Engineer: A tryptophan on a helix stands out in this site, which is otherwise mostly loops. The target is a bacterial TIGR04076 family protein: MMAKVRITVVKRPVHEDLIDAYINKERYPDGFGRCPLWDEKKEFIVENWPDEPADFPCDWAWTDIQRDVAMLLFGANPPWMARPGTAISCCSDGFRPVSFLLERIEE

The starting binder is a nanobody, numbered sequentially along its chain: QVQLVESGGGLVRTGGSLRLSCAASGSVSGMWAWKWYRQAPGLQREWIATIIRRGGASYASSVEGRFTGSRENEETVYLYLNNLEPEDTAVYYCEVVDHFRNKSYWGQGTQVTVSS

A model of the two together, with the target as the first chain:
Amino acid sequence: MMAKVRITVVKRPVHEDLIDAYINKERYPDGFGRCPLWDEKKEFIVENWPDEPADFPCDWAWTDIQRDVAMLLFGANPPWMARPGTAISCCSDGFRPVSFLLERIEE
Amino acid sequence: QVQLVESGGGLVRTGGSLRLSCAASGSVSGMWAWKWYRQAPGLQREWIATIIRRGGASYASSVEGRFTGSRENEETVYLYLNNLEPEDTAVYYCEVVDHFRNKSYWGQGTQVTVSS
């Protein structure tokens, strides 16, 4: 069977120092918190790359990570990872990047 | 400046159905996700559904198969509640997350009461 990739949200940093220094305070007087799109569901399955999982909540995060998904599906084992078939990726939100663990799995 | 209004709640018998709606007013373009929650008396608020910008939906296990969320247009989402049971009695809230994922807006809630 064709391999799949599991995406797991593993960390949601908030760079408070960068937010305090650089946010448009007129538009965001209360600042930022963690990205709320991941509060309830943190695990997703890529069934058919390049198709984004139907319930994946953020198209930007998908475009940021899908090349790492493809790399794993094509058989790569990044040498900086402790386990074969895994990768760490993140979205490109500079204030609060969400970190994803990507895992190649068998069906 | 975004206001959300939930509606469609009411009293219904066990096994019945309701359609809740969440309508936004004000500047609403680019909303990323619409979320439904409920809170029964004396319990913590429970997430029940998310409808994403592309129209996909995900559900808590407690309601999956019975509730269906859909996006009607950029300003309105529905939650169809089917096969209702007394345990579904709660105030139902919607939350919307804007296109930069930096702010969310909440409605005041709509009461659903399921009688036996």

How do they meet?

Analyst: Every structure and binding change here comes from computer prediction, with nothing measured at the bench. That tryptophan, the target's Trp60, lies against the binder's Trp32 and Phe100. Binder Lys35 pairs with target Glu40, CDR2 arginines meet Glu52 and Asp59, and CDR3 covers Pro36, Leu37, Tyr28 and Phe32.

Engineer: Call the best design so far the parent sequence. Is a mutant with binder Ala33 to Ser and Ile52 to Leu a weaker or stronger partner?

Analyst: Far weaker, the prediction says. In the parent, Ala33 grazes target Leu37 and Ile52 rests on Asp55 and Pro57. The mutant has no reliable docking position, so its contacts cannot tell us which swap is responsible.

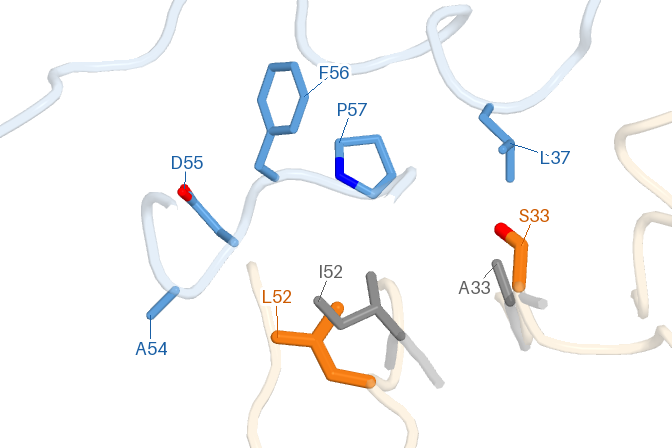
Ile52 to Leu and Ala33 to Ser, overlaid on the parent's pose near target Leu37, Asp55 and Pro57, with old side chains gray, new ones orange and target residues blue. These views use one predicted model apiece and draw its polar contacts as dashes; the description keeps to bonds found in a majority of the models.

Engineer: Claim: Lys35 to Ala with Arg54 to Ile binds better than the parent sequence. Agree?

Analyst: Disagree; predicted binding is much worse, with no dependable pose. Lys35 forms a salt bridge with target Glu40, and Arg54 with Glu52 and Asp59. Removing both positive charges probably leaves those acids without partners.

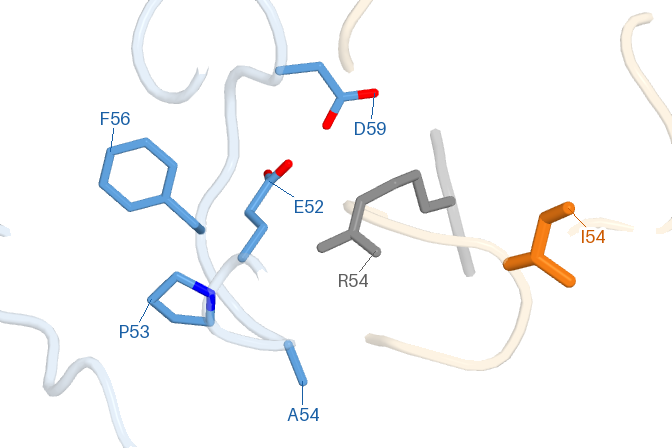
Arg54 to Ile, near target Glu52 and Asp59.

Engineer: With Ile52 to Thr and Phe100 to Asp, is binding tightened or loosened?

Analyst: Greatly tightened in the model, and this becomes the parent sequence. Thr52 keeps isoleucine's packing on target Asp55 and Pro57, and its hydroxyl allows a hydrogen bond to the Ala54 backbone. Asp100 gives up phenylalanine's contacts with Trp60 and Arg96 for backbone hydrogen bonds with Arg27 and Tyr28. Either swap could supply the gain.

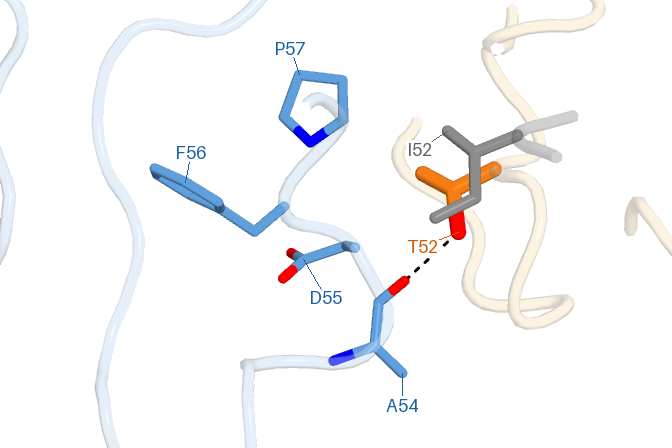
Ile52 to Thr, beside target Ala54, Asp55 and Pro57.

Engineer: What's the verdict on Gly56 to Met with Ser58 to Arg?

Analyst: Very unfavorable for predicted binding, and the mutant cannot be placed with confidence. Gly56 skims target Ala54 and Asp55, while Ser58 sits against Lys41. Methionine may crowd the loop, and arginine may repel that lysine.

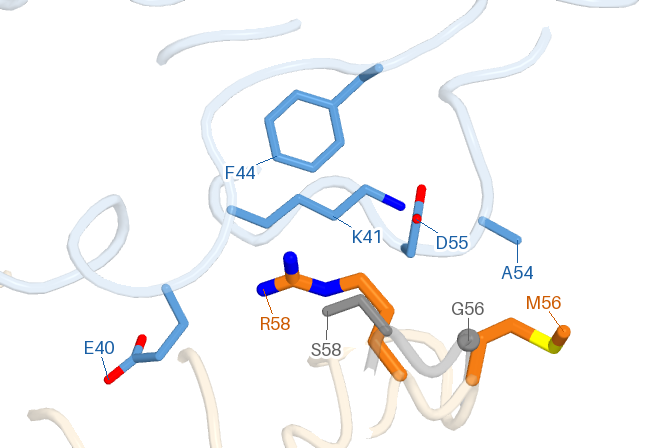
Ser58 to Arg and Gly56 to Met, near target Lys41, Ala54 and Asp55.

Engineer: Do Arg54 to Asn and Arg101 to Gln improve complementarity?

Analyst: No, modelled binding worsens. Asn54 hydrogen-bonds to target Glu52 and Asp59, but arginine's salt bridge to Glu52 is gone. Gln101 removes a positive charge from beside target Arg27, yet only brushes it where arginine packs. Any relief from repulsion seems too small to cover the losses.

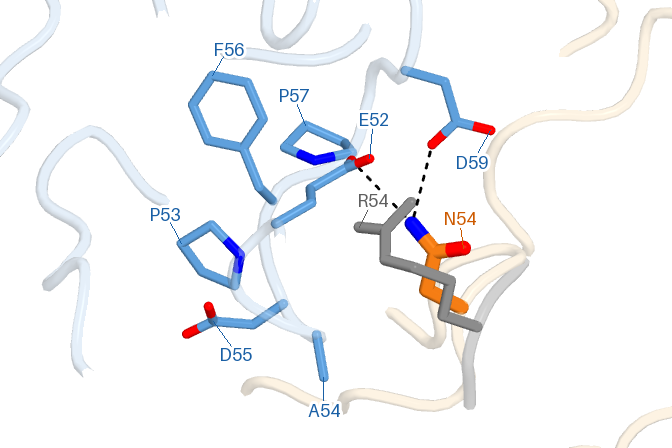
Arg54 to Asn, near target Glu52 and Asp59.

Engineer: If Thr52 to Val and Asp100 to Phe were made, would binding suffer?

Analyst: Yes, it is expected to. Valine is shaped like threonine and packs on target Asp55, Phe56 and Pro57, but has no hydroxyl for Ala54. Phe100 regains Trp60 and loses the backbone bond to Arg27. These positions seem to value polar contacts over extra hydrophobic surface.

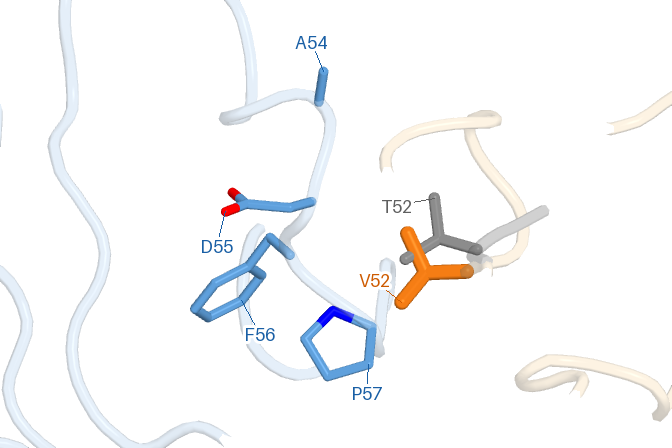
Thr52 to Val, along target Ala54 through Pro57.

Engineer: Is the mutant with Ala57 to Val and His99 to Met weaker or stronger?

Analyst: Stronger, as computed, so both swaps enter the parent sequence. Val57, like alanine, hardly reaches target Asp55. Met99 extends histidine's contact with Leu37 to include Pro36. A flexible, nonpolar chain suits that patch and is the likelier contributor, though it isn't tested alone.

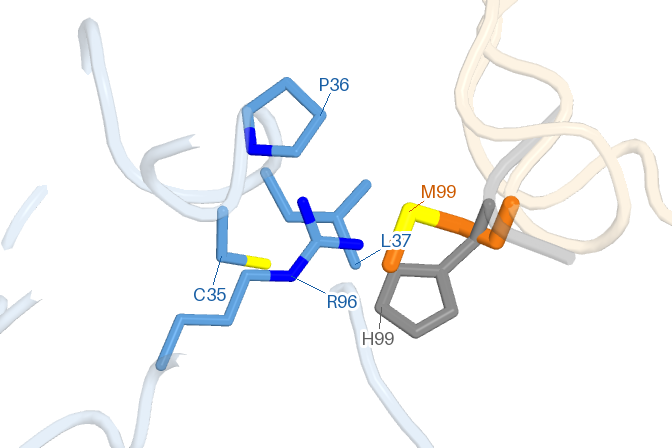
His99 to Met, beside target Pro36 and Leu37.

Engineer: Claim: Thr50 to Lys with Arg53 to Asn beats the parent sequence. Agree?

Analyst: Disagree; it is predicted to bind far worse, without settling into a credible pose. Thr50 only grazes target Glu40, and Arg53 likewise Asp59. Such light contacts don't explain so large a drop.

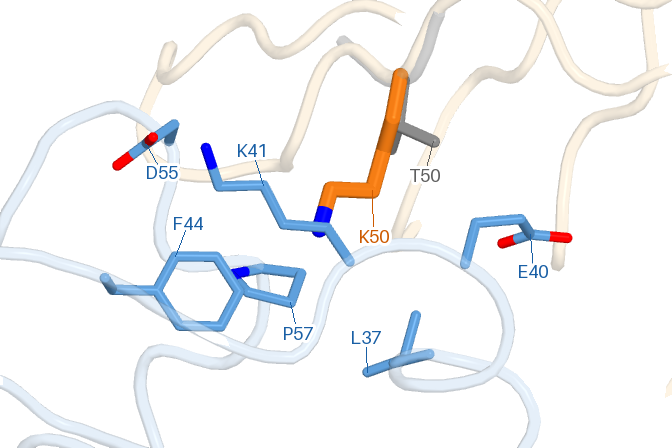
Thr50 to Lys, overlaid on the parent's pose near target Leu37, Glu40 and Pro57.

Engineer: Do Arg54 to Tyr and Lys103 to Tyr tighten or loosen binding?

Analyst: They loosen it sharply, by the look of the model. Tyr54 leans on target Asp59 instead of pairing with Glu52, and Tyr103 finds no lasting contact to replace lysine's salt bridge with Asp30. Binder Thr52 and Gly56 also lose their hydrogen bonds to Ala54. Aromatic rings look like poor substitutes for these charges.

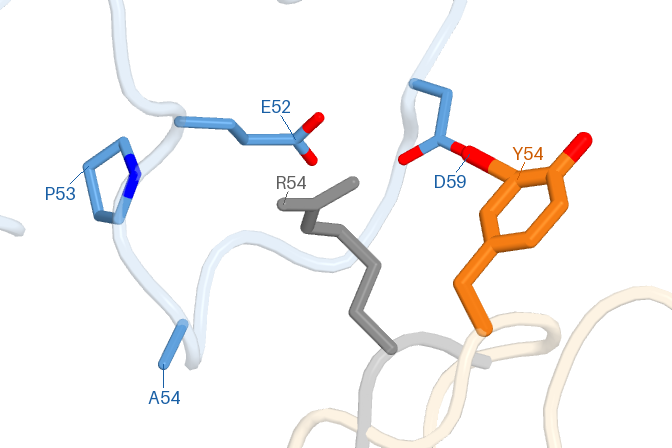
Arg54 to Tyr, near target Glu52, Ala54 and Asp59.

Engineer: What's the verdict on Val97 to Ile with Arg101 to Pro?

Analyst: Indifferent: no real change in predicted binding, so the parent stays. Ile97 covers target Pro36 and Leu37 as valine does, and position 101 remains peripheral. Binder Asp100 gains contact with Tyr28 while Met99 loses its packing, which may cancel out.

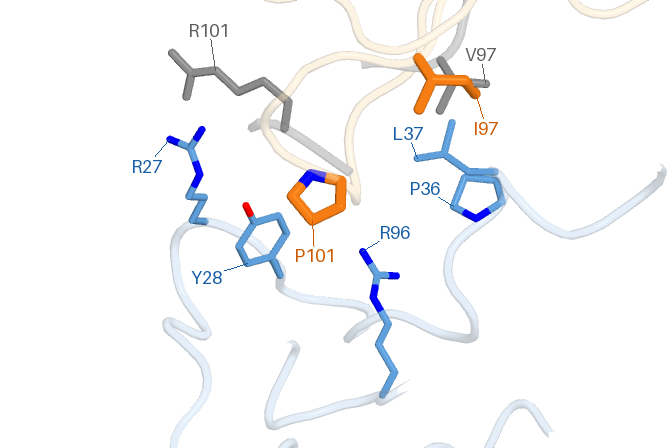
Val97 to Ile and Arg101 to Pro, near target Tyr28, Pro36, Leu37 and Arg96.

Engineer: Do Trp32 to Tyr and Asn102 to Tyr improve complementarity?

Analyst: No, computed binding is about level, and neither is kept. Tyr32 retains target Leu37 and Cys58, and hydrogen-bonds to Trp60 instead of packing there. Tyr102 spreads beyond Tyr28 and Phe32 to Phe95 and Arg96, trading asparagine's hydrogen bonds with Gly31 and Arg96 for a bond with Asp93. Binder Asp100 loses its salt bridge to Arg27, perhaps offsetting the broader coverage.

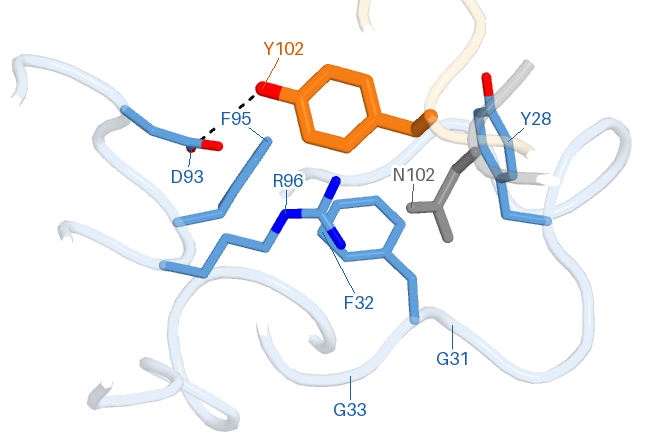
Asn102 to Tyr, among target Tyr28, Phe32, Asp93, Phe95 and Arg96.

Engineer: With Arg53 to Gly and Gly56 to Leu, would binding suffer?

Analyst: Yes, severely, according to the prediction, which yields no trustworthy pose. Arg53 has little contact with target Asp59, but Gly56 now hydrogen-bonds to Ala54, backbone to backbone. That close approach may need glycine's small size or flexibility.

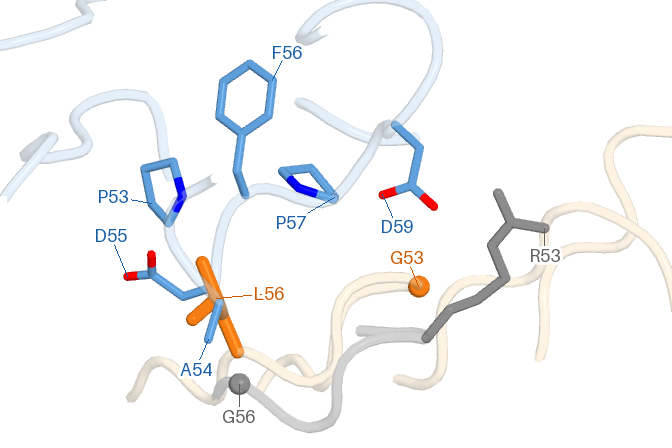
Gly56 to Leu and Arg53 to Gly, overlaid on the parent's pose near target Ala54, Asp55 and Asp59.

Engineer: Is the mutant with Trp32 to Lys and Thr50 to His weaker or stronger?

Analyst: Apparently neither, in the model, so the parent stands. Tryptophan's packing on target Leu37, Cys58 and Trp60 gives way to a faint lysine contact with Pro57. His50 brushes Leu37 and Pro57 as well as Glu40. The contacts don't explain why losing that ring costs so little.

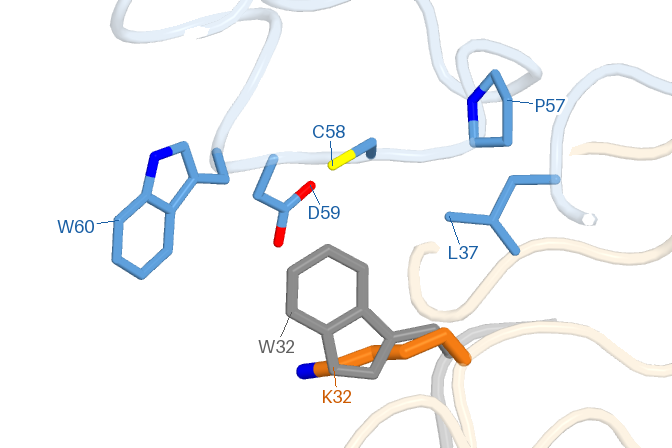
Trp32 to Lys, near target Leu37, Pro57, Cys58 and Trp60.

Engineer: Claim: Val57 to Met with Asp100 to Glu is a better binder. Agree?

Analyst: Disagree; it is expected to bind worse. Met57 stays marginal at target Asp55, and Glu100 keeps aspartate's salt bridge with Arg27 and backbone bonds with Arg27 and Tyr28. The contacts offer no reason, though longer side chains can cost more to hold still.

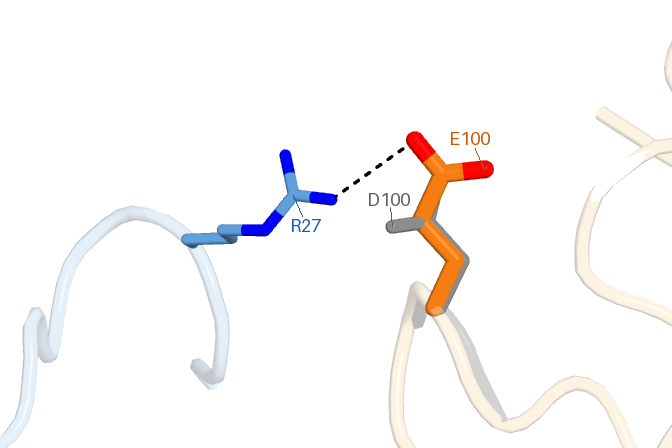
Asp100 to Glu, beside target Arg27.

Engineer: With Thr52 to Met and Arg54 to Lys, is binding tightened or loosened?

Analyst: Loosened, going by the prediction. Lys54 keeps the salt bridge to target Glu52 and adds Asp59. Met52 still packs on Asp55 and Pro57, but both it and Gly56 lack the parent's hydrogen bonds to Ala54, and Asp100 loses its salt bridge. Preserving the charge at 54 appears insufficient here.

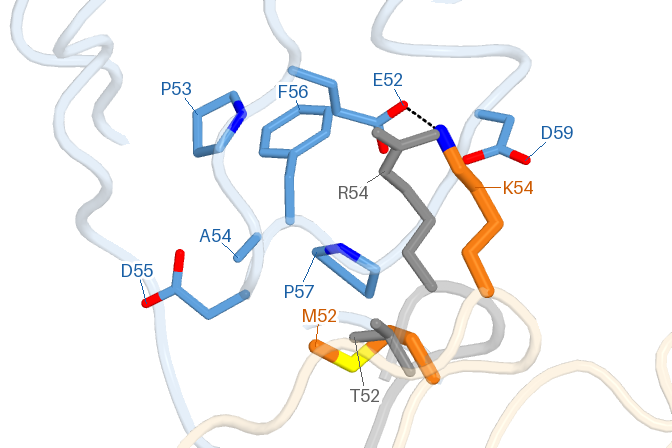
Arg54 to Lys and Thr52 to Met, near target Glu52, Ala54, Pro57 and Asp59.

Engineer: What's the verdict on Arg54 to His with Gly56 to Gln?

Analyst: Unfavorable: much weaker predicted binding and no convincing pose. Histidine is shorter than arginine and mostly neutral, so probably pairs poorly with target Glu52. Glutamine adds bulk where glycine approaches Ala54.

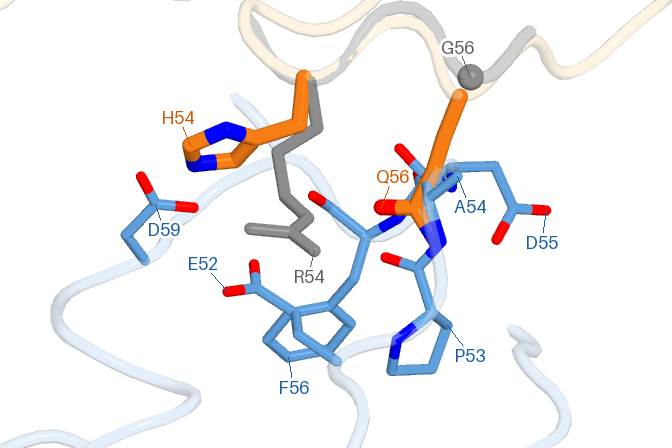
Arg54 to His and Gly56 to Gln, overlaid on the parent's pose near target Glu52 and Ala54.

Engineer: Do Met31 to Ile and Ala33 to Leu improve complementarity?

Analyst: Yes, modelled binding improves, making this the parent sequence. Position 31 has no stable target contact either way. Leu33 packs on target Leu37 and Pro57, where alanine scarcely reaches Leu37. Filling that nonpolar gap plausibly outweighs the loss of binder Lys35's hydrogen bond to Pro36 and Asp100's salt bridge to Arg27.

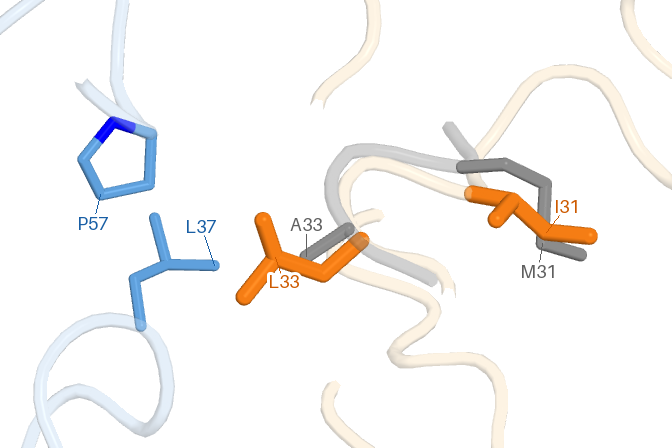
Ala33 to Leu and Met31 to Ile, with target Leu37 and Pro57.

Engineer: If Leu33 to Ile and Thr52 to Ile were made, would binding suffer?

Analyst: Yes, the model says it would. Ile33, branched nearer the backbone, keeps target Leu37 but misses Pro57. Ile52 preserves threonine's packing, yet the hydrogen bonds from positions 52 and 56 to Ala54 disappear. Binder Arg54 takes over Asp59 from Arg53 and finds new backbone partners, apparently without making up the difference.

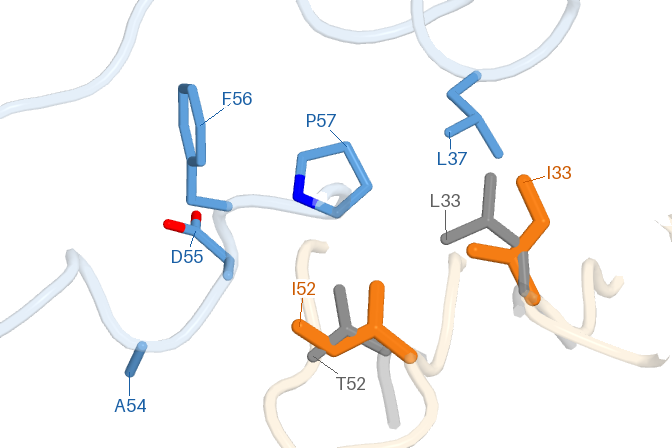
Thr52 to Ile and Leu33 to Ile, near target Leu37, Ala54 and Pro57.

Engineer: Which design comes out best overall?

Analyst: The one carrying Ile31, Leu33, Thr52, Val57, Met99 and Asp100. It has a confidently modelled interface and far better predicted binding than the start: QVQLVESGGGLVRTGGSLRLSCAASGSVSGIWLWKWYRQAPGLQREWIATITRRGGVSYASSVEGRFTGSRENEETVYLYLNNLEPEDTAVYYCEVVDMDRNKSYWGQGTQVTVSS

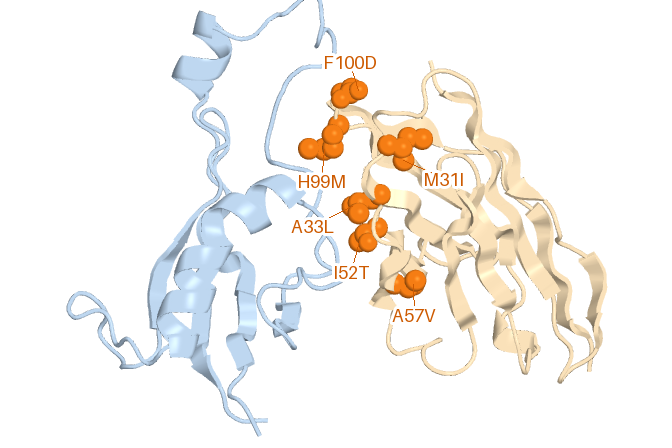
The final complex, with the target pale blue, the binder pale orange and side chains that differ from the start as orange spheres.

Engineer: What does this target want from a binder?

Analyst: Every mutant pairs its swaps, so individual preferences are inferences. The predictions favor nonpolar side chains over target Pro36, Leu37 and Pro57, especially binder Leu33 and Met99. Against the target's Ala54 backbone, they favor a small hydrogen-bonding side chain at 52, namely threonine, and glycine at 56. Around the edge, they favor Lys35 facing Glu40, Arg54 facing Glu52, Lys103 facing Asp30, and a short acid at 100 beside Arg27. Binder positions 32, 97, 101 and 102 seem more tolerant.

They disfavor bulk at 56, giving up the hydroxyl at 52, and stripping positive charge from opposite the target's acids. Every mutant replacing Arg54 fares worse in the predictions, even the one with lysine.